# Nanobody variants against a nuclear transport factor 2 family protein

The target, a nuclear transport factor 2 family protein from Rhizobium meliloti: MTRTLDGWRIVHEHNDADIYAATYLPEAVLIFPGIGRIDVDTAVEAIRGENAAGRHWAEVSFSAETAVEVAAGTCLLAYHADARWNDQPTAEAVDCLTVYVKRDGRWRVAAHQQTASA

The starting nanobody: DVQLVESGGGLVQPGGSLRLSCAASGFTFSSYAMGWFRQAPGKEREFIGAIGGKGGNTYYAVSEKGRFTISRDNSKNTLYLQMNSLRPEDTAVYYCAAARSLLDFRQRGGESYWGQGTLVTVSS

Folding the sequences together gives this model.
Amino acid sequence: MTRTLDGWRIVHEHNDADIYAATYLPEAVLIFPGIGRIDVDTAVEAIRGENAAGRHWAEVSFSAETAVEVAAGTCLLAYHADARWNDQPTAEAVDCLTVYVKRDGRWRVAAHQQTASA
Amino acid sequence: DVQLVESGGGLVQPGGSLRLSCAASGFTFSSYAMGWFRQAPGKEREFIGAIGGKGGNTYYAVSEKGRFTISRDNSKNTLYLQMNSLRPEDTAVYYCAAARSLLDFRQRGGESYWGQGTLVTVSS
Repeated sequence: MTRTLDGWRIVHEHNDADIYAATYLPEAVLIFPGIGRIDVDTAVEAIRGENAAGRHWAEVSFSAETAVEVAAGTCLLAYHADARWNDQPTAEAVDCLTVYVKRDGRWRVAAHQQTASA
Repeated sequence: DVQLVESGGGLVQPGGSLRLSCAASGFTFSSYAMGWFRQAPGKEREFIGAIGGKGGNTYYAVSEKGRFTISRDNSKNTLYLQMNSLRPEDTAVYYCAAARSLLDFRQRGGESYWGQGTLVTVSS
């Protein structure tokens, strides 16, 4: 579990549309501040547009991580993220909740919610 | 001097249709994702949908349910929202927005630009 969560952390450190598409379940629920609930295809296409424009994280840090396996094969990860785009002078800050489920021997994302931080 | 100017709002009866326009200037229109939002009195701004810079990909909020169509004409620097089967709960000020990515509309750093809005009133 710890190494799996470290792997998922590395996935979330990279804003790569193909990694997101491979990691999220097709039925996953995503909720973003200001835009609300969107489906996985919508989120992946937005990230794909960012990738095509050459946009990537210049700096990323995660903190305040809490991981809880609430049932066999179901893990909640709560964390704070600070990330700065390569084309921006200041970082974004969000508080996140991500739900992982084990499916076919792999951890996949079932839900992801971001809340804006100050 | 980025400008986004919405137009086409007005009073419409329930079941009616309305097409909103957003004229853009001051930036390379085809490089930006464009979005539509609305805000009813006393409510938070609500995402309706967005369209990619080249006009190929459109994205709609899950709650929208297929009554609205977003399109753009890059030759005219104009974004459109076609609204059909309008209901009283669609009454709101409608805003267009521009950003390099849909996710920039999260109000999280990055460049997003907003129009002044156009009022749509759906009432019998």

The target site combines hydrophobic strand and helix residues (Phe32, Ile35, Ala43, Ala46, Ile47) with charged ones such as Glu45, Glu50, Arg55 and Glu92. Numbering is sequential along each chain and follows no antibody scheme. All structures and effects here are computed predictions, untested by experiment.

Each step edits the baseline, the best design so far. The first baseline is the starting nanobody, which cannot be placed reliably on the target.

Step 1. What does phenylalanine in place of Leu103, in the binder's CDR3, do? Result: It is predicted to strengthen binding greatly and becomes the baseline. The binder now takes a defined position, with the ring against target Phe32, Ile35, Ile38, Ala43, Ala46 and Ile47. A broad aromatic side chain probably fills this hydrophobic patch more fully than leucine can.

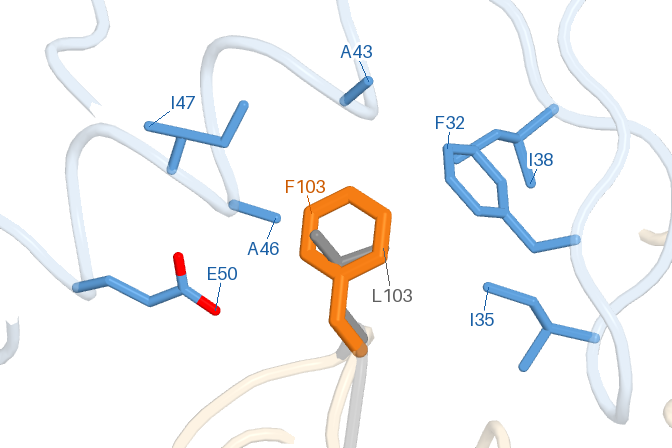
Phenylalanine (orange) in place of Leu103 (gray), with target residues including Phe32, Ile35, Ile38 and Ile47 in blue. Dashes in these pictures mark polar contacts in a single prediction; only those that persist from model to model count as bonds in the text.

Step 2. How does histidine in place of Tyr59, in CDR2, compare? Result: Predicted binding is about unchanged, and the baseline keeps tyrosine. Both rings rest against target Thr42, while histidine also touches Ile38 and forms a hydrogen bond to the backbone of Arg37. The added contacts bring no clear benefit, perhaps because burying a more polar ring offsets them.

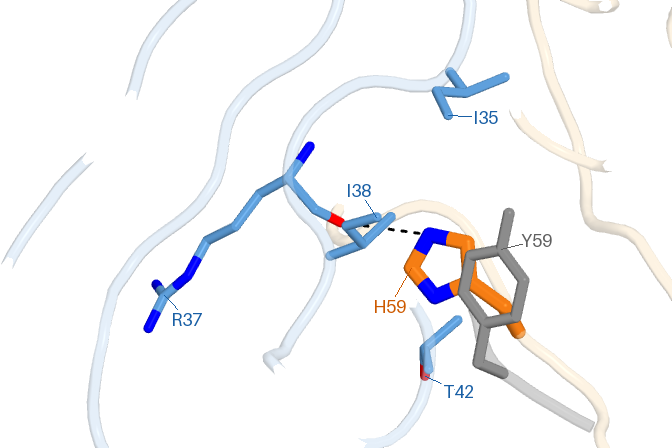
Histidine in place of Tyr59, with target Ile35, Arg37, Ile38 and Thr42.

Step 3. What follows from asparagine in place of Phe103 in CDR3? Result: The variant scores far below the baseline and is set aside. The ring's contacts with the target's hydrophobic patch give way to an uncertain placement of the whole binder. A small polar amide is probably a poor partner for nonpolar side chains, which offer it no hydrogen bonds.

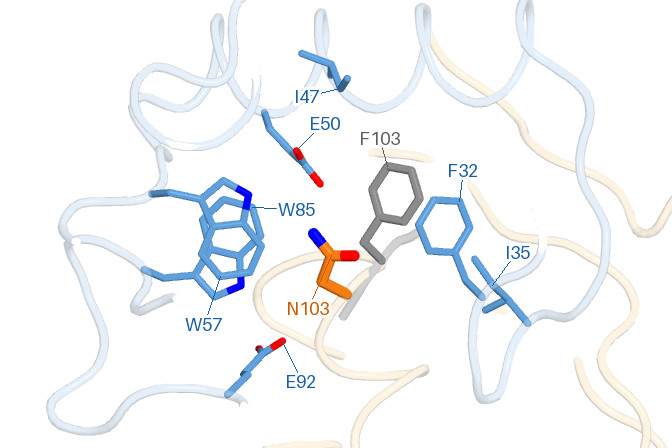
Asparagine in place of Phe103, with target residues including Phe32, Ile35, Ile47 and Trp57.

Step 4. What is the effect of lysine in place of Gly109 in CDR3? Result: It is predicted to weaken binding, so glycine stays. Glycine only grazes target Gln88, and lysine finds no lasting partner. The long, charged side chain may restrict the loop's shape while giving nothing back at the interface.

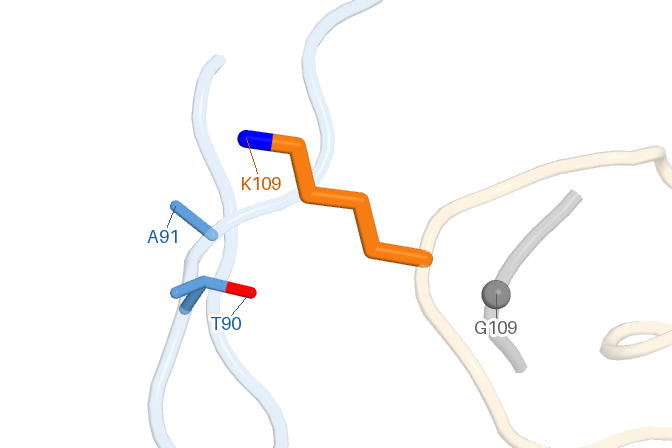
Lysine in place of Gly109, with target Thr90 and Ala91.

Step 5. How does the binder fare with lysine in place of Asp104 in CDR3? Result: The edit is predicted to destabilize the complex severely and is dropped. Aspartate forms a salt bridge with target Arg55, although it also lies near the negative Glu92. With lysine, no dependable binding arrangement emerges. The pairing with Arg55 seems to matter more than relief from Glu92, since reversing the charge would turn that attraction into repulsion.

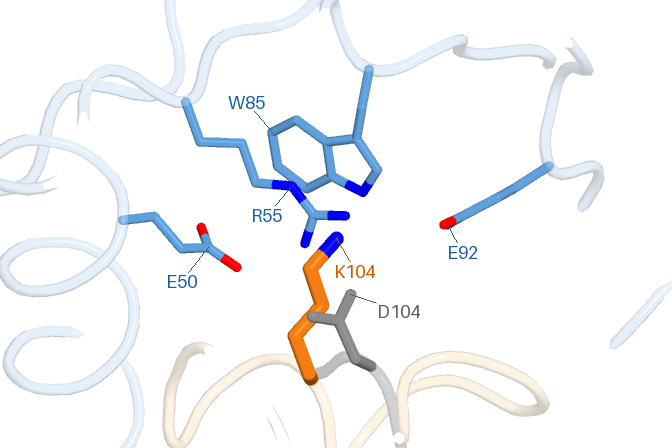
Lysine in place of Asp104, overlaid on the baseline pose, with target Glu50, Arg55, Trp85 and Glu92.

Step 6. What happens with glutamine in place of Arg106 in CDR3? Result: This is a poorer predicted binder, and arginine stays. Arginine lies along target Phe32, Pro33 and Ile35, forms a salt bridge with Glu92 and makes a hydrogen bond to Gln114. The shorter, neutral glutamine preserves the packing but loses both polar links, which suggests that arginine's charged tip contributes.

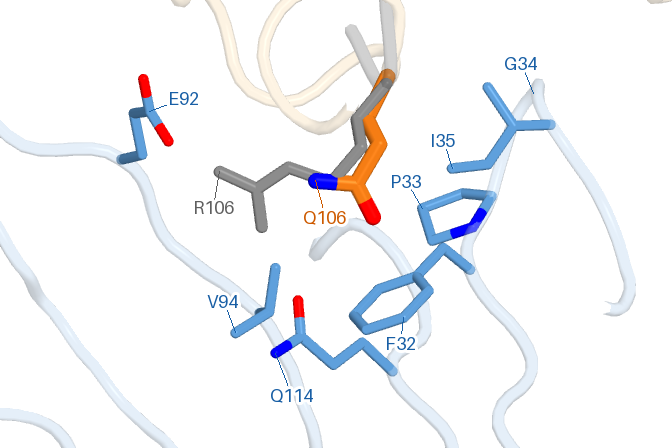
Glutamine in place of Arg106, with target residues including Phe32, Pro33, Glu92 and Gln114.

Step 7. What does valine in place of Leu102, in CDR3, do? Result: It is predicted to impair binding sharply and is not kept. Leucine touches target Ile35 and Ala46, whereas the valine variant has no well-defined position. Valine is also hydrophobic, but it is shorter and branches next to the backbone, so it may fall short of the surface or distort the loop.

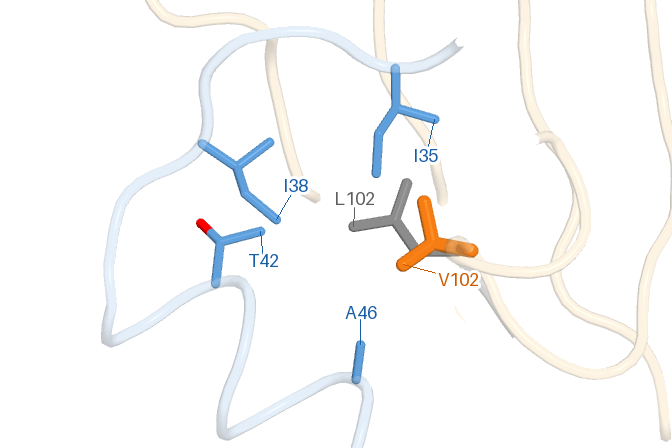
Valine in place of Leu102, with target Ile35, Ile38, Thr42 and Ala46.

Step 8. How does tyrosine in place of Arg106 in CDR3 compare? Result: It scores far below the baseline, which stands. Arginine's packing and its links to target Glu92 and Gln114 give way to a complex that cannot be modelled with confidence. A rigid, neutral ring probably cannot reproduce the reach of a flexible chain ending in a positive charge.

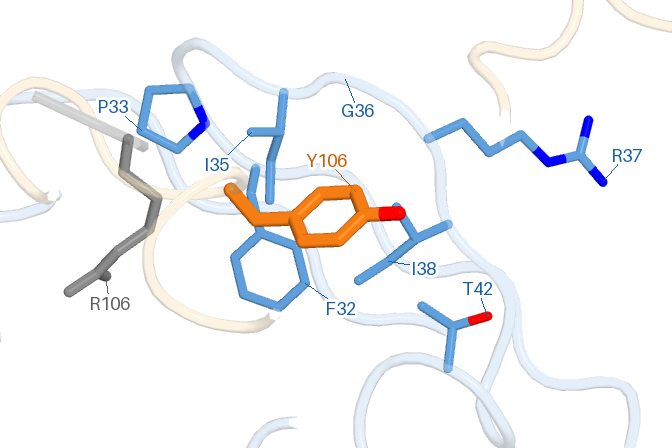
Tyrosine in place of Arg106, overlaid on the baseline pose, with target residues including Phe32, Pro33 and Ile35.

Step 9. What follows from leucine in place of Glu111 in CDR3? Result: The variant is a much poorer predicted binder and is discarded. Glutamate rests against target Gln88, and with leucine the binder's placement becomes uncertain. That modest contact hardly explains so large a loss, so glutamate may also help shape the loop.

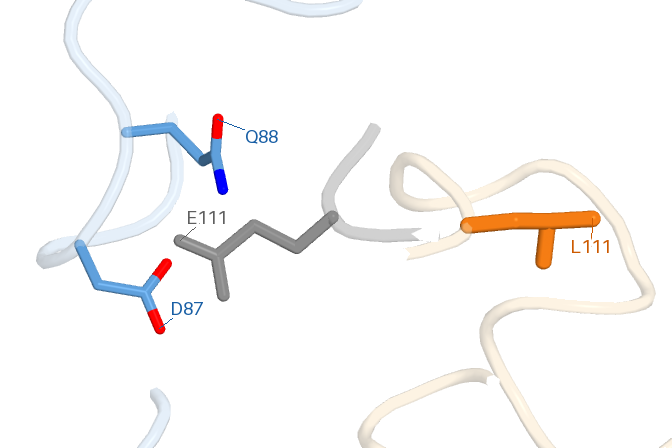
Leucine in place of Glu111, overlaid on the baseline pose, with target Asp87 and Gln88.

Step 10. What is the effect of glycine in place of Arg108 in CDR3? Result: It is predicted to stabilize the complex greatly and joins Phe103 in the baseline. Arginine has no persistent target contact and glycine only brushes Glu92, but their neighbours change partners. Binder Gln107 gains packing and a backbone-to-backbone hydrogen bond with target Pro33. Binder Leu102 reaches target Ile38, while Phe103 loses contact with Ile35 and Ile38. Glycine's flexibility may let the loop settle into a better overall fit.

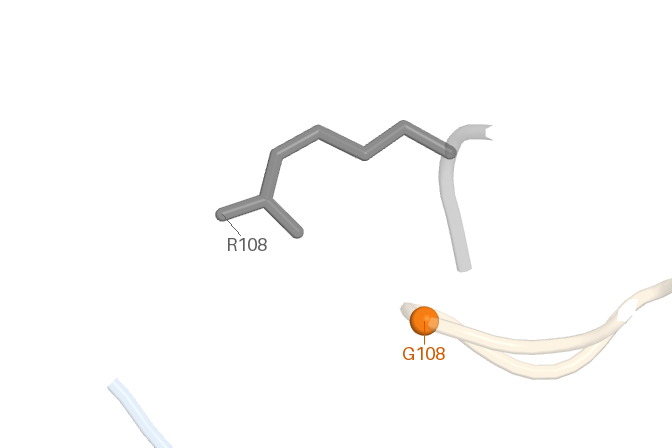
Glycine in place of Arg108, with the previous binder overlaid on the new pose and no target residue close enough to draw.

Step 11. How does the binder fare with tyrosine in place of Ser101 in CDR3? Result: The edit is predicted to improve binding and is carried forward. Serine touches target Glu50 and forms a hydrogen bond to it. Tyrosine gives up that bond but spreads across Glu50, Ala53 and Arg55, and the broader contact plausibly outweighs the loss. Shifts elsewhere may also count. Binder Tyr59 gains target Ala46, and framework Val62 meets Ile38 and forms a backbone hydrogen bond with Arg37, while binder Leu102 leaves Ile35 and Ile38.

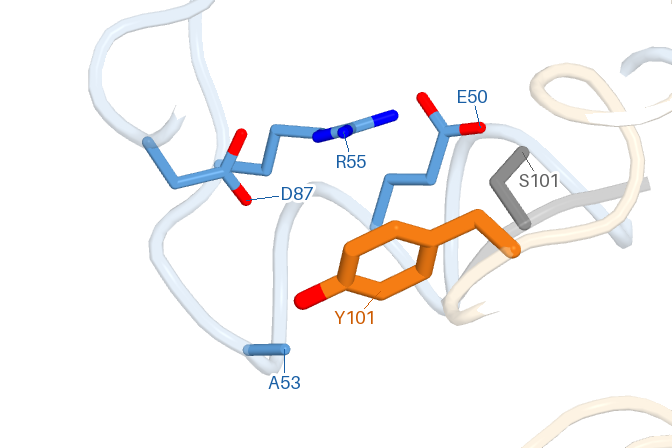
Tyrosine in place of Ser101, with target Glu50, Ala53, Arg55 and Asp87.

Step 12. What happens with glutamine in place of Tyr59 in CDR2? Result: It is predicted to weaken binding greatly, so tyrosine remains. In this baseline the ring lies against Thr42, Glu45 and Ala46 on the target helix, and the glutamine variant cannot be positioned reliably. Since histidine is tolerated on an earlier baseline, a flat ring may be what this position needs.

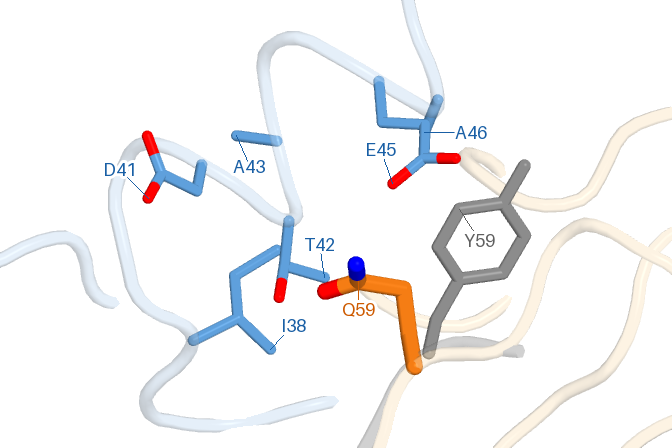
Glutamine in place of Tyr59, overlaid on the baseline pose, with target residues including Thr42, Glu45 and Ala46.

Step 13. What does proline in place of Glu111, in CDR3, do? Result: The variant scores far below the baseline and is dropped. Glutamate now makes only glancing contact with target Gln88, yet replacing it again leaves the binding arrangement unresolved. The contacts do not explain this. Proline constrains the backbone, but the similar loss with leucine suggests a role for glutamate itself.

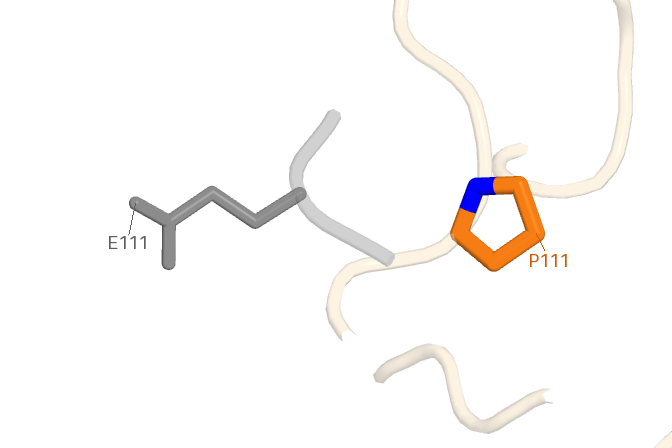
Proline in place of Glu111, overlaid on the baseline pose, with no target residue close enough to draw.

Step 14. How does alanine in place of Arg106 in CDR3 compare? Result: It is predicted to impair binding severely, and arginine is retained. Alanine only skims target Pro33 and Ile35, losing the contact with Phe32 and the links to Glu92 and Gln114. Glutamine keeps the packing and costs less, though on an earlier baseline, so both the length and the charge of arginine probably matter.

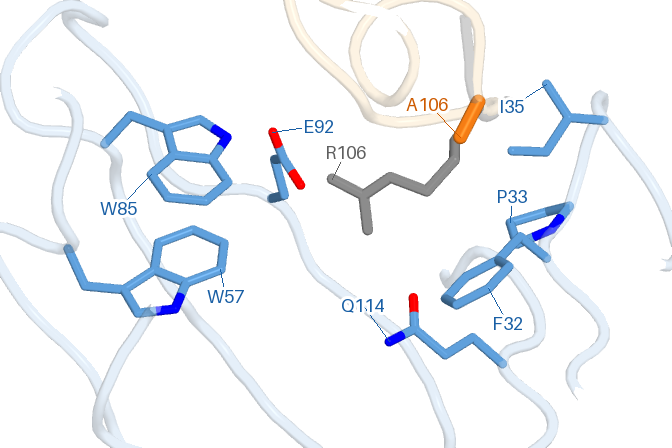
Alanine in place of Arg106, with target residues including Phe32, Pro33, Ile35 and Glu92.

Step 15. What follows from tryptophan in place of Arg106 in CDR3? Result: This is a far poorer predicted binder and is not adopted. Tryptophan touches target Pro33, Glu92, Val94 and Ala116, but gives up Phe32, Ile35, the salt bridge and the hydrogen bond to Gln114. Binder Gln107 also loses its hold on Pro33, and Asp104 sits near the like-charged target Glu92, although Leu102 regains Ile35. Bulk apparently cannot replace arginine's polar links and may displace the loop.

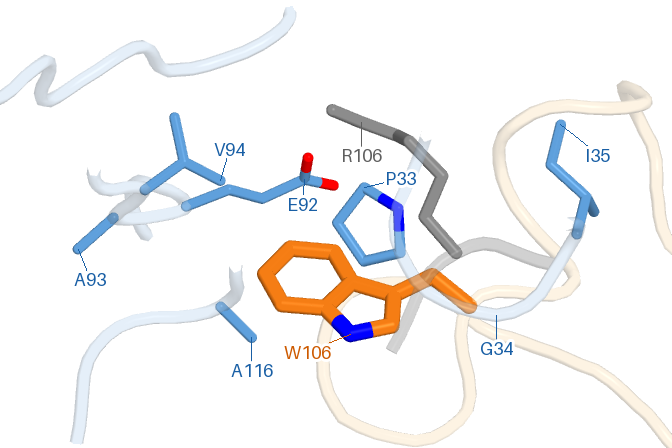
Tryptophan in place of Arg106, with target residues including Pro33, Glu92, Val94 and Ala116.

Step 16. What does asparagine in place of Phe103 do now that CDR3 carries Tyr101 and Gly108? Result: It is again predicted to destabilize the complex greatly, and phenylalanine stays. Here the ring contacts target Phe32, Ala43, Ala46, Ile47 and once more Ile38. With asparagine the binder has no settled position, so the two retained edits seem unable to make up for this hydrophobic anchor.

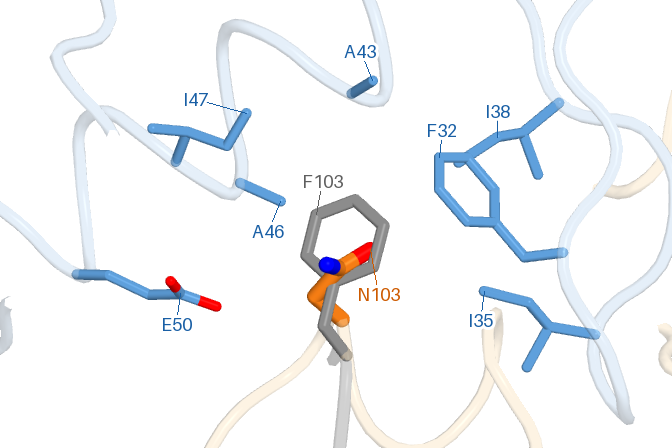
Asparagine in place of Phe103, overlaid on the baseline pose, with target residues including Phe32, Ile38, Ala46 and Ile47.

Step 17. What is the effect of arginine in place of Asn57 in CDR2? Result: It is predicted to weaken binding, so asparagine stays. Asparagine touches target Glu45 and forms a hydrogen bond to it. Arginine still touches Glu45 but loses the bond and gains no salt bridge. Despite its complementary charge, it may be too long to line up with the carboxylate.

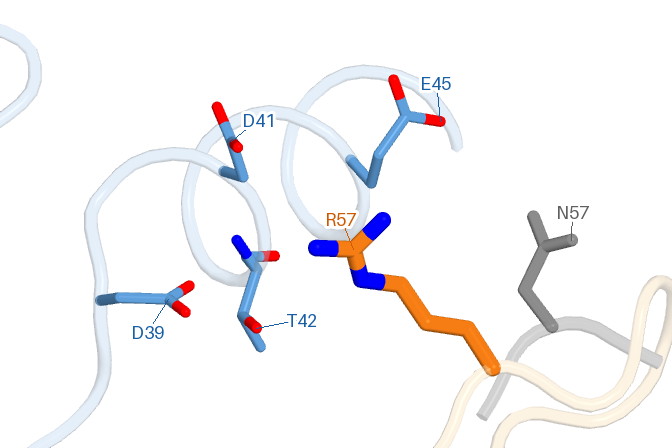
Arginine in place of Asn57, with target Asp39, Asp41, Thr42 and Glu45.

The best design comes from step 11, with tyrosine in place of Ser101, phenylalanine in place of Leu103 and glycine in place of Arg108. It is a far better predicted binder than the start, and its interface is modelled with confidence.

Its sequence: DVQLVESGGGLVQPGGSLRLSCAASGFTFSSYAMGWFRQAPGKEREFIGAIGGKGGNTYYAVSEKGRFTISRDNSKNTLYLQMNSLRPEDTAVYYCAAARYLFDFRQGGGESYWGQGTLVTVSS

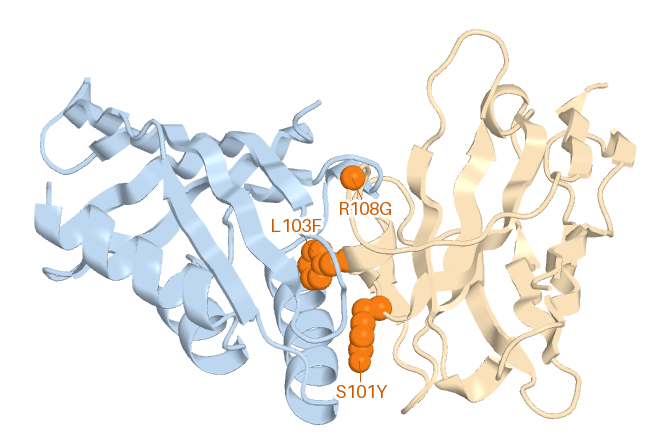
The whole final complex, with the target pale blue, the binder pale orange and the side chains that differ from the start as orange spheres.

Against this target, the predictions favor a CDR3 that combines hydrophobic packing with matched charges. Binder Phe103 supplies an aromatic ring for the patch around target Phe32 and Ile47, with Leu102 against Ala46 and the broad Tyr101 across Glu50, Ala53 and Arg55. The negative Asp104 pairs with target Arg55, while the long, positive Arg106 reaches Glu92 and Gln114. Glycine is favored over the long basic residues compared at 108 and 109, and glutamate is preferred at 111 for reasons the contacts leave open. In CDR2, the predictions favor a ring at 59 and a short hydrogen-bonding side chain at 57.

They disfavor a small polar residue at 103, shortening 102 to valine, reversing the charge at 104, and leucine or proline at 111. Glutamine at 59 and arginine at 57 are also predicted to impair binding, as is every replacement tried for Arg106, whether small, polar or aromatic.